The target is an MmcQ/YjbR family DNA-binding protein from Alphaproteobacteria.

Target sequence: MPKLSVKQAEQRLIKFALTYPEAVLDHPWGHDAAKVKGKMFATFGGEANPKGEFSLTVKLPISAEMALTLPWVEQTDYGLGKAGWVTARLKSGDDFDLETMKGWIDQSYRAVAPKTLVKSLDPGTVR

Starting nanobody, numbered sequentially: EVQLVESGGGLVQPGGSLRLSCTTSTSDSRILKMGWYRQAPGKQRELVASIDIYDRIYYADSMKGRFTISRDNARNTVFLEMNNLTTEDTAVYYCNAFVLTSEGDLYDYWGQGTQVTVSS

All structures and binding outcomes here are computed predictions, and none is measured experimentally.

## Step 1: Tyr54Phe

Binder Tyr54, in CDR2, packs against target Tyr78. Relative to the running best, initially the starting design, Tyr54Phe is predicted to strongly disfavor complex formation. No reliable binding mode emerges. Only a hydroxyl is removed, and the original contacts do not explain why it should matter so much.

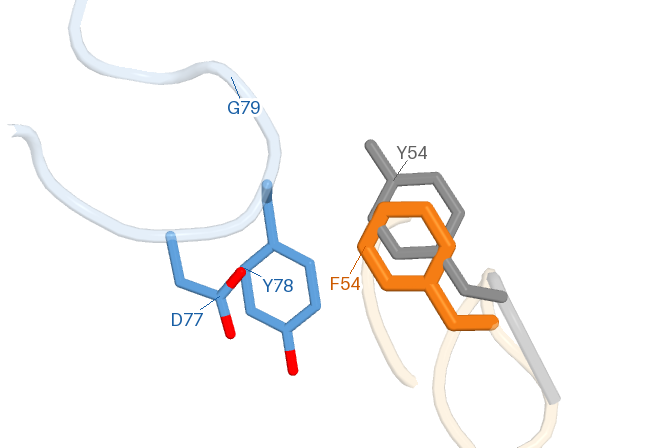
Tyr54Phe near target Asp77, Tyr78 and Gly79, with the old side chain gray, the new one orange and target residues blue. Throughout, dashed lines are the polar contacts of just the one model drawn; some don't hold up in repeat predictions, and the text doesn't count them.

## Step 2: Leu32Ile

Binder Leu32, in CDR1, touches target Tyr78 and Leu80. With Leu32Ile in place, the modelled target is engaged worse than by the running best. Isoleucine keeps Tyr78 but loses Leu80, probably because branching closer to the backbone alters its reach.

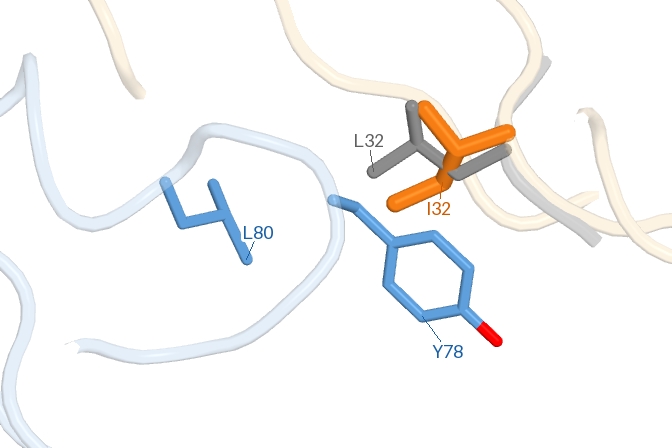
Leu32Ile near target Tyr78 and Leu80.

## Step 3: Asp108Glu

Binder Asp108, in CDR3, lies against target Met40 and near the like charge of Asp26. When Asp108Glu enters the binder, predicted affinity falls sharply. The complex cannot be modelled with confidence. The longer side chain may crowd the site or bring the two negative charges closer.

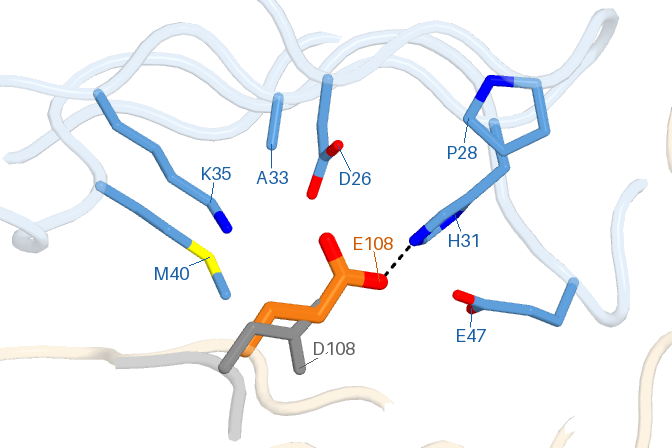
Asp108Glu near target Asp26, Lys35 and Met40.

## Step 4: Asp105Arg

Binder Asp105, in CDR3, rests on target Lys39 and forms salt bridges with it and Lys59. Asp105Arg is predicted to make complex formation far less favorable. The binder has no dependable placement, plausibly because charge reversal turns attraction to both lysines into repulsion.

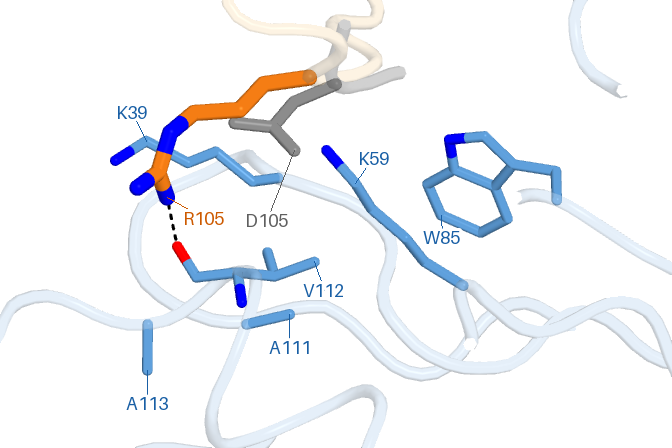
Asp105Arg near target Lys39, Lys59 and Trp85.

## Step 5: Gly104Val

Binder Gly104, in CDR3, makes a backbone hydrogen bond to target Trp85. With Gly104Val, predicted engagement is poorer than with the running best. Valine keeps that bond, adds a backbone bond to target Lys59 and touches Ala83. These gains do not explain the decline, but the loop may need a conformation that glycine adopts more easily.

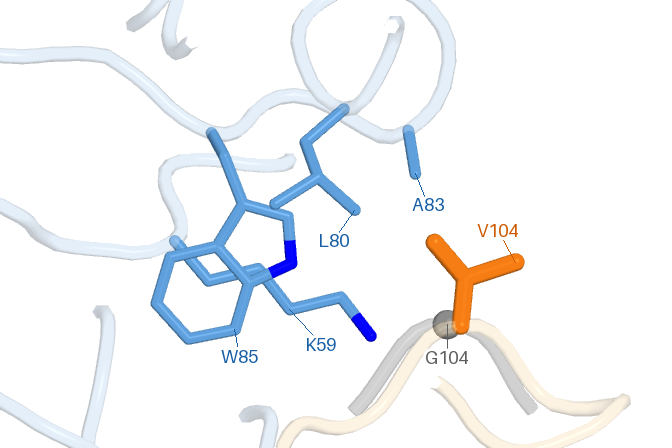
Gly104Val near target Lys59, Ala83 and Trp85.

## Step 6: Tyr54Asn

Tyr54Asn replaces the binder ring lying against target Tyr78 with a small amide. Predicted affinity drops steeply, and no credible complex forms. Neither a ring alone (phenylalanine) nor a polar group alone (asparagine) suffices, suggesting that the site needs both features of tyrosine.

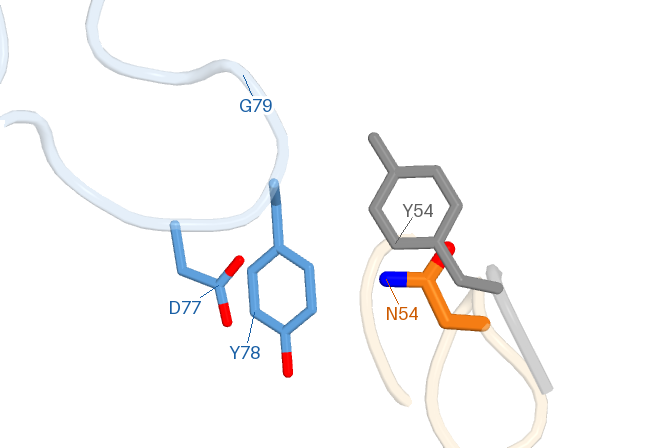
Tyr54Asn near target Asp77, Tyr78 and Gly79.

## Step 7: Met34Arg

Binder Met34, at the end of CDR1, has no stable target contact. Relative to the running best, Met34Arg is predicted to favor complex formation, and it is carried forward. Arginine only grazes target Trp29, but binder Asp108 gains a hydrogen bond to that residue. The benefit may be indirect, with arginine helping to organize the binder surface around the tryptophan.

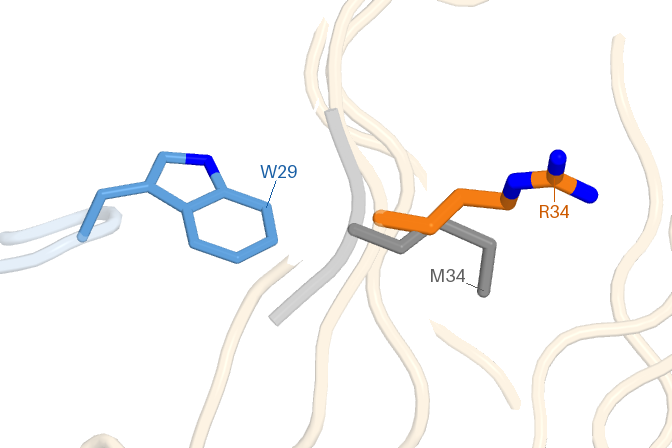
Met34Arg near target Trp29.

## Step 8: Tyr54Met + Leu106Tyr

Binder Tyr54 contacts target Tyr78. Binder Leu106, in CDR3, pairs its backbone with that of target Met40 and nestles against Met40, Leu80 and Trp85. With both substitutions, the modelled target is engaged far worse than by the running best. No trustworthy arrangement remains. Losing Tyr54 could account for this, as in earlier steps, although a bulkier residue at 106 may also fit poorly.

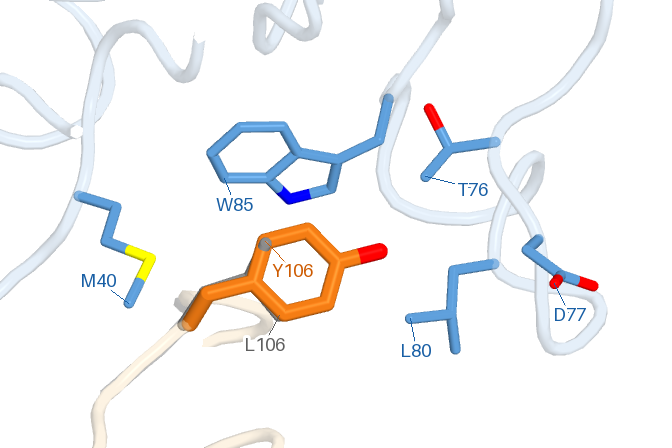
Leu106Tyr near target Met40, Leu80 and Trp85.

## Step 9: Asp105Val + Leu106Val

Binder Asp105 bridges target Lys39 and Lys59, while binder Leu106 sits among target Met40, Leu80 and Trp85. When both become valine, predicted affinity falls greatly. The binding mode becomes uncertain. Loss of the charge and a shorter hydrophobic side chain are both plausible causes, and this pair cannot separate them.

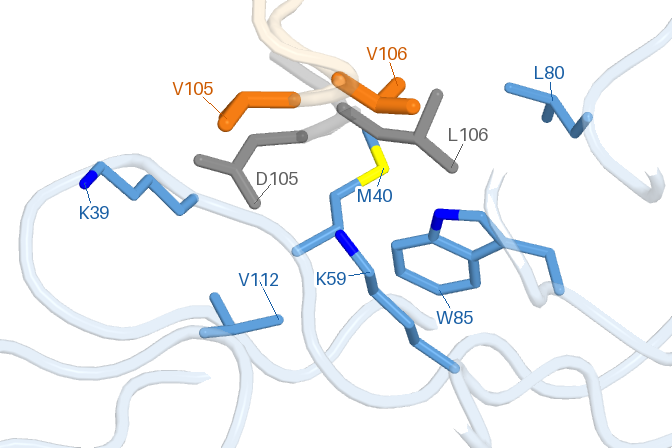
Asp105Val + Leu106Val near target Lys39, Met40, Lys59, Leu80 and Trp85.

## Step 10: Phe98Met + Tyr107Asn

In the running best, CDR3 residue Phe98 packs against target Trp29 and Met40, and binder Tyr107 against target Gly38 and Lys39. Phe98Met + Tyr107Asn is predicted to disfavor complex formation. Methionine keeps both contacts and adds target Tyr78, but asparagine only brushes its partners, and binder Asp108 loses its hydrogen bond to Trp29. Looser packing from either substitution may be responsible.

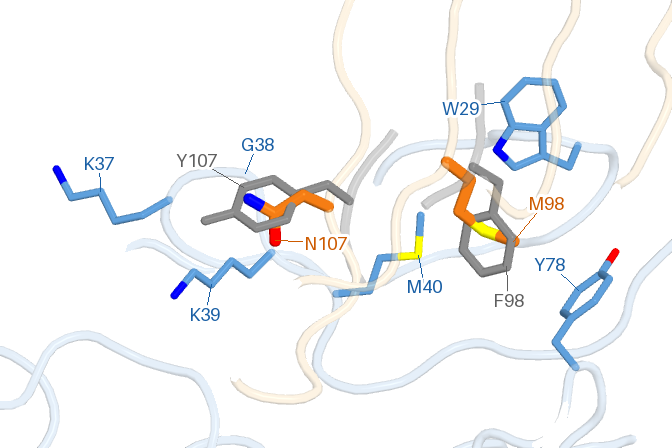
Phe98Met + Tyr107Asn near target Trp29, Gly38, Lys39, Met40 and Tyr78.

## Step 11: Ser50Ala

Binder Ser50, in CDR2, lies against target Trp29. With Ser50Ala in place, predicted engagement is weaker than with the running best. Alanine makes only marginal contact, and the bond from binder Asp108 to Trp29 disappears. The serine hydroxyl may help hold the tryptophan in position.

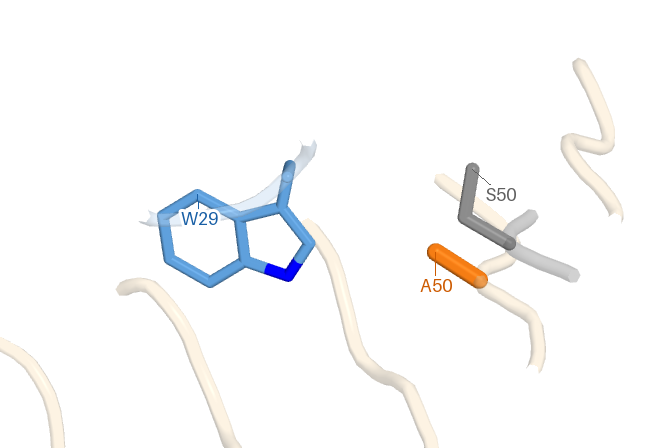
Ser50Ala near target Trp29.

## Step 12: Gly104His

In the running best, the backbone of binder Gly104 bonds to both target Lys59 and Trp85. When Gly104His is introduced, predicted affinity falls. Histidine retains both bonds and, like valine, touches target Ala83. Two quite different side chains now fare worse despite added contact, consistent with a backbone preference for glycine.

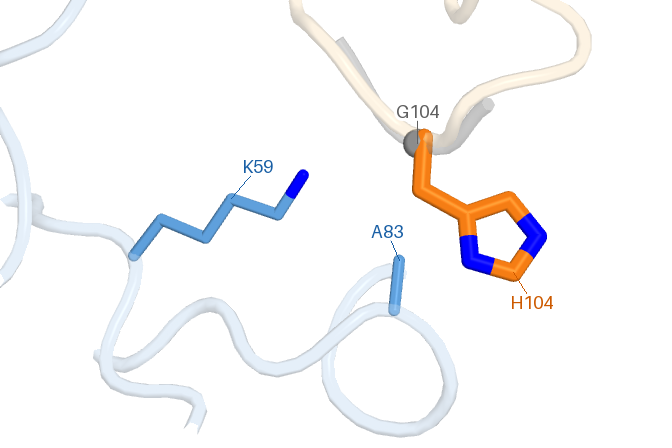
Gly104His near target Lys59 and Ala83.

## Step 13: Lys33Arg + Phe98Leu

Binder Lys33, in CDR1, touches target Trp29, and binder Phe98 touches Trp29 and Met40. Relative to the running best, Lys33Arg + Phe98Leu is predicted to hinder complex formation. Both residues keep their contacts, and arginine adds a hydrogen bond to target Tyr78. However, binder Glu103 loses its backbone bond to target Lys59, and binder Asp108 its bond to Trp29. Either substitution may shift CDR3.

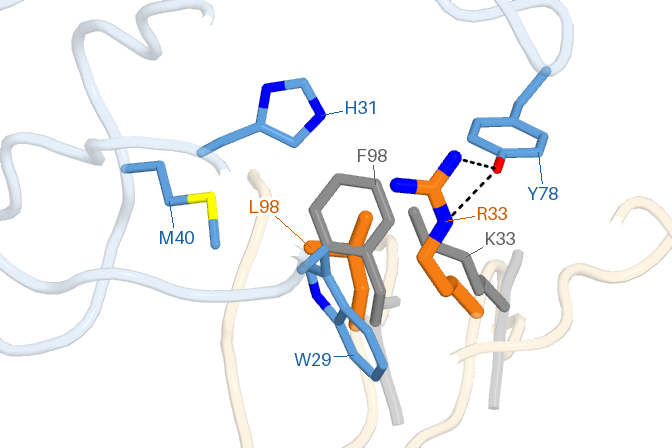
Lys33Arg + Phe98Leu near target Trp29, Met40 and Tyr78.

## Step 14: Phe98Lys + Asp108Glu

Binder Phe98 rests on target Trp29 and Met40. Binder Asp108, still near target Asp26 and Met40, now bonds to Trp29 and forms a salt bridge with Lys35. With both substitutions, predicted engagement is much worse than with the running best. No convincing complex is obtained. Asp108Glu alone has a similar effect in step 3, so the cost of placing lysine against hydrophobic residues is unknown.

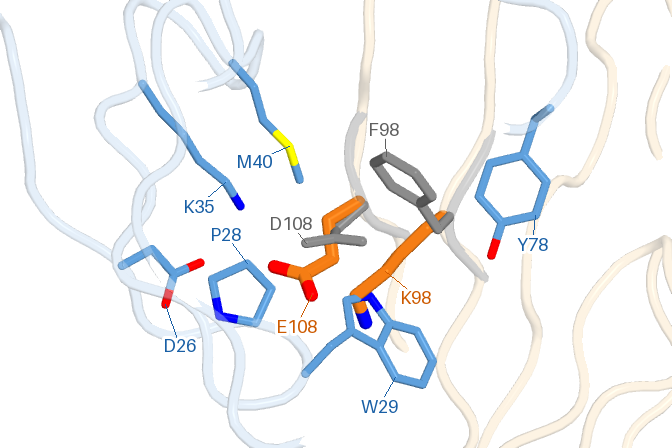
Phe98Lys + Asp108Glu, overlaid on the earlier design's pose, near target Asp26, Trp29, Lys35 and Met40.

## Step 15: Thr101Asp + Tyr107Gln

Binder Thr101, in CDR3, makes no persistent target contact, and binder Tyr107 lies against target Gly38 and Lys39. When Thr101Asp + Tyr107Gln enters the binder, predicted affinity rises, and both substitutions are carried forward. Aspartate forms a salt bridge with Lys39, while glutamine keeps contact with Lys39 but not Gly38. Extra negative charge plausibly suits this lysine-bearing surface, although neither substitution is tested alone.

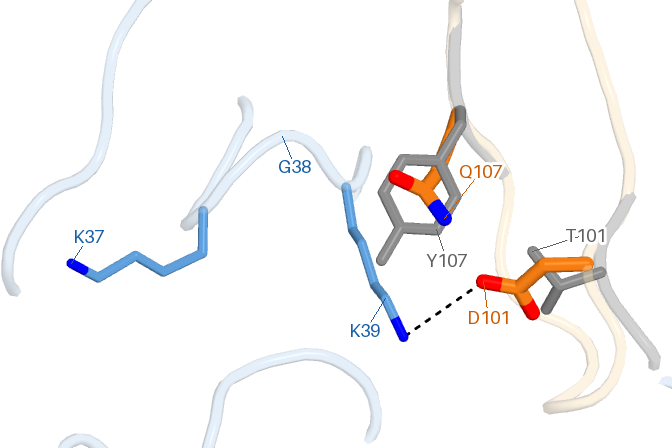
Thr101Asp + Tyr107Gln near target Lys37, Gly38 and Lys39.

## Step 16: Asp105Thr

Binder Asp105 still pairs with target Lys39 and Lys59. Relative to the running best, Asp105Thr is predicted to disfavor complex formation. Threonine touches Lys39 and target Val112 but forms neither salt bridge. Every variant lacking this aspartate fares worse, which points to its charge as the important feature.

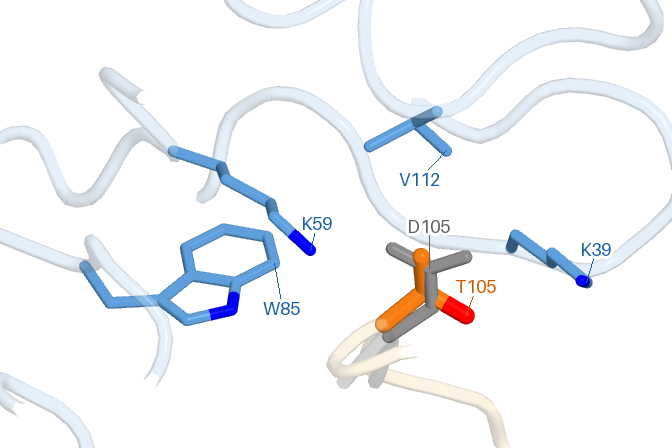
Asp105Thr near target Lys39, Lys59 and Val112.

## Final design

The best design overall carries Met34Arg + Thr101Asp + Tyr107Gln. It is predicted to bind far better than the starting design, with moderate confidence in the modelled interface.

Final sequence: EVQLVESGGGLVQPGGSLRLSCTTSTSDSRILKRGWYRQAPGKQRELVASIDIYDRIYYADSMKGRFTISRDNARNTVFLEMNNLTTEDTAVYYCNAFVLDSEGDLQDYWGQGTQVTVSS

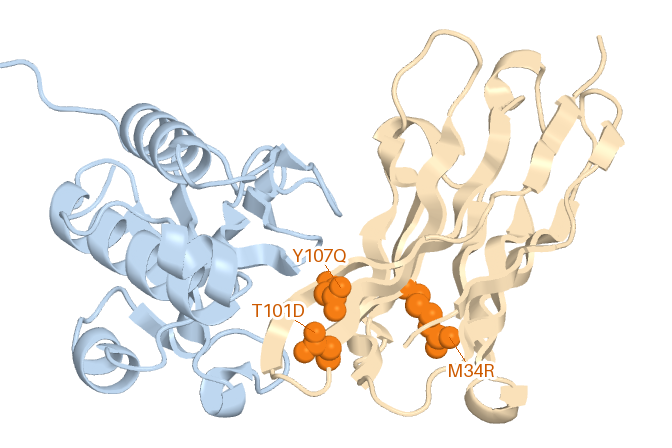
The final complex, with the target pale blue, the binder pale orange and the side chains that differ from the start as orange spheres.

## What the predictions favor

At target Lys39 and Lys59, the predictions favor an acidic CDR3, with binder Asp101, Glu103 and Asp105 forming salt bridges. They disfavor neutral or positive replacements for Asp105. The same loop does best with glycine at 104, even where a side chain adds contact. Binder Leu106 supplies backbone pairing with target Met40 and hydrophobic packing against Met40, Leu80 and Trp85, though it is never varied alone.

At the target's Tyr78 loop, the predictions favor tyrosine at binder position 54 and a leucine at 32 that also reaches target Leu80. Binder Asp52 hydrogen-bonds to Tyr78 and Arg56 pairs with target Asp77, but neither is tested.

Target Trp29 is surrounded by binder Lys33, Tyr37, Leu47, Ser50, Asn96 and Phe98. Here the predictions favor arginine at 34, serine at 50 and the short aspartate at 108, which bonds to Trp29 and target Lys35. Phe98 is worth keeping, although its replacements occur only in pairs. Lengthening Asp108 and disturbing its bond to Trp29 are both best avoided, as each accompanies weaker predicted binding.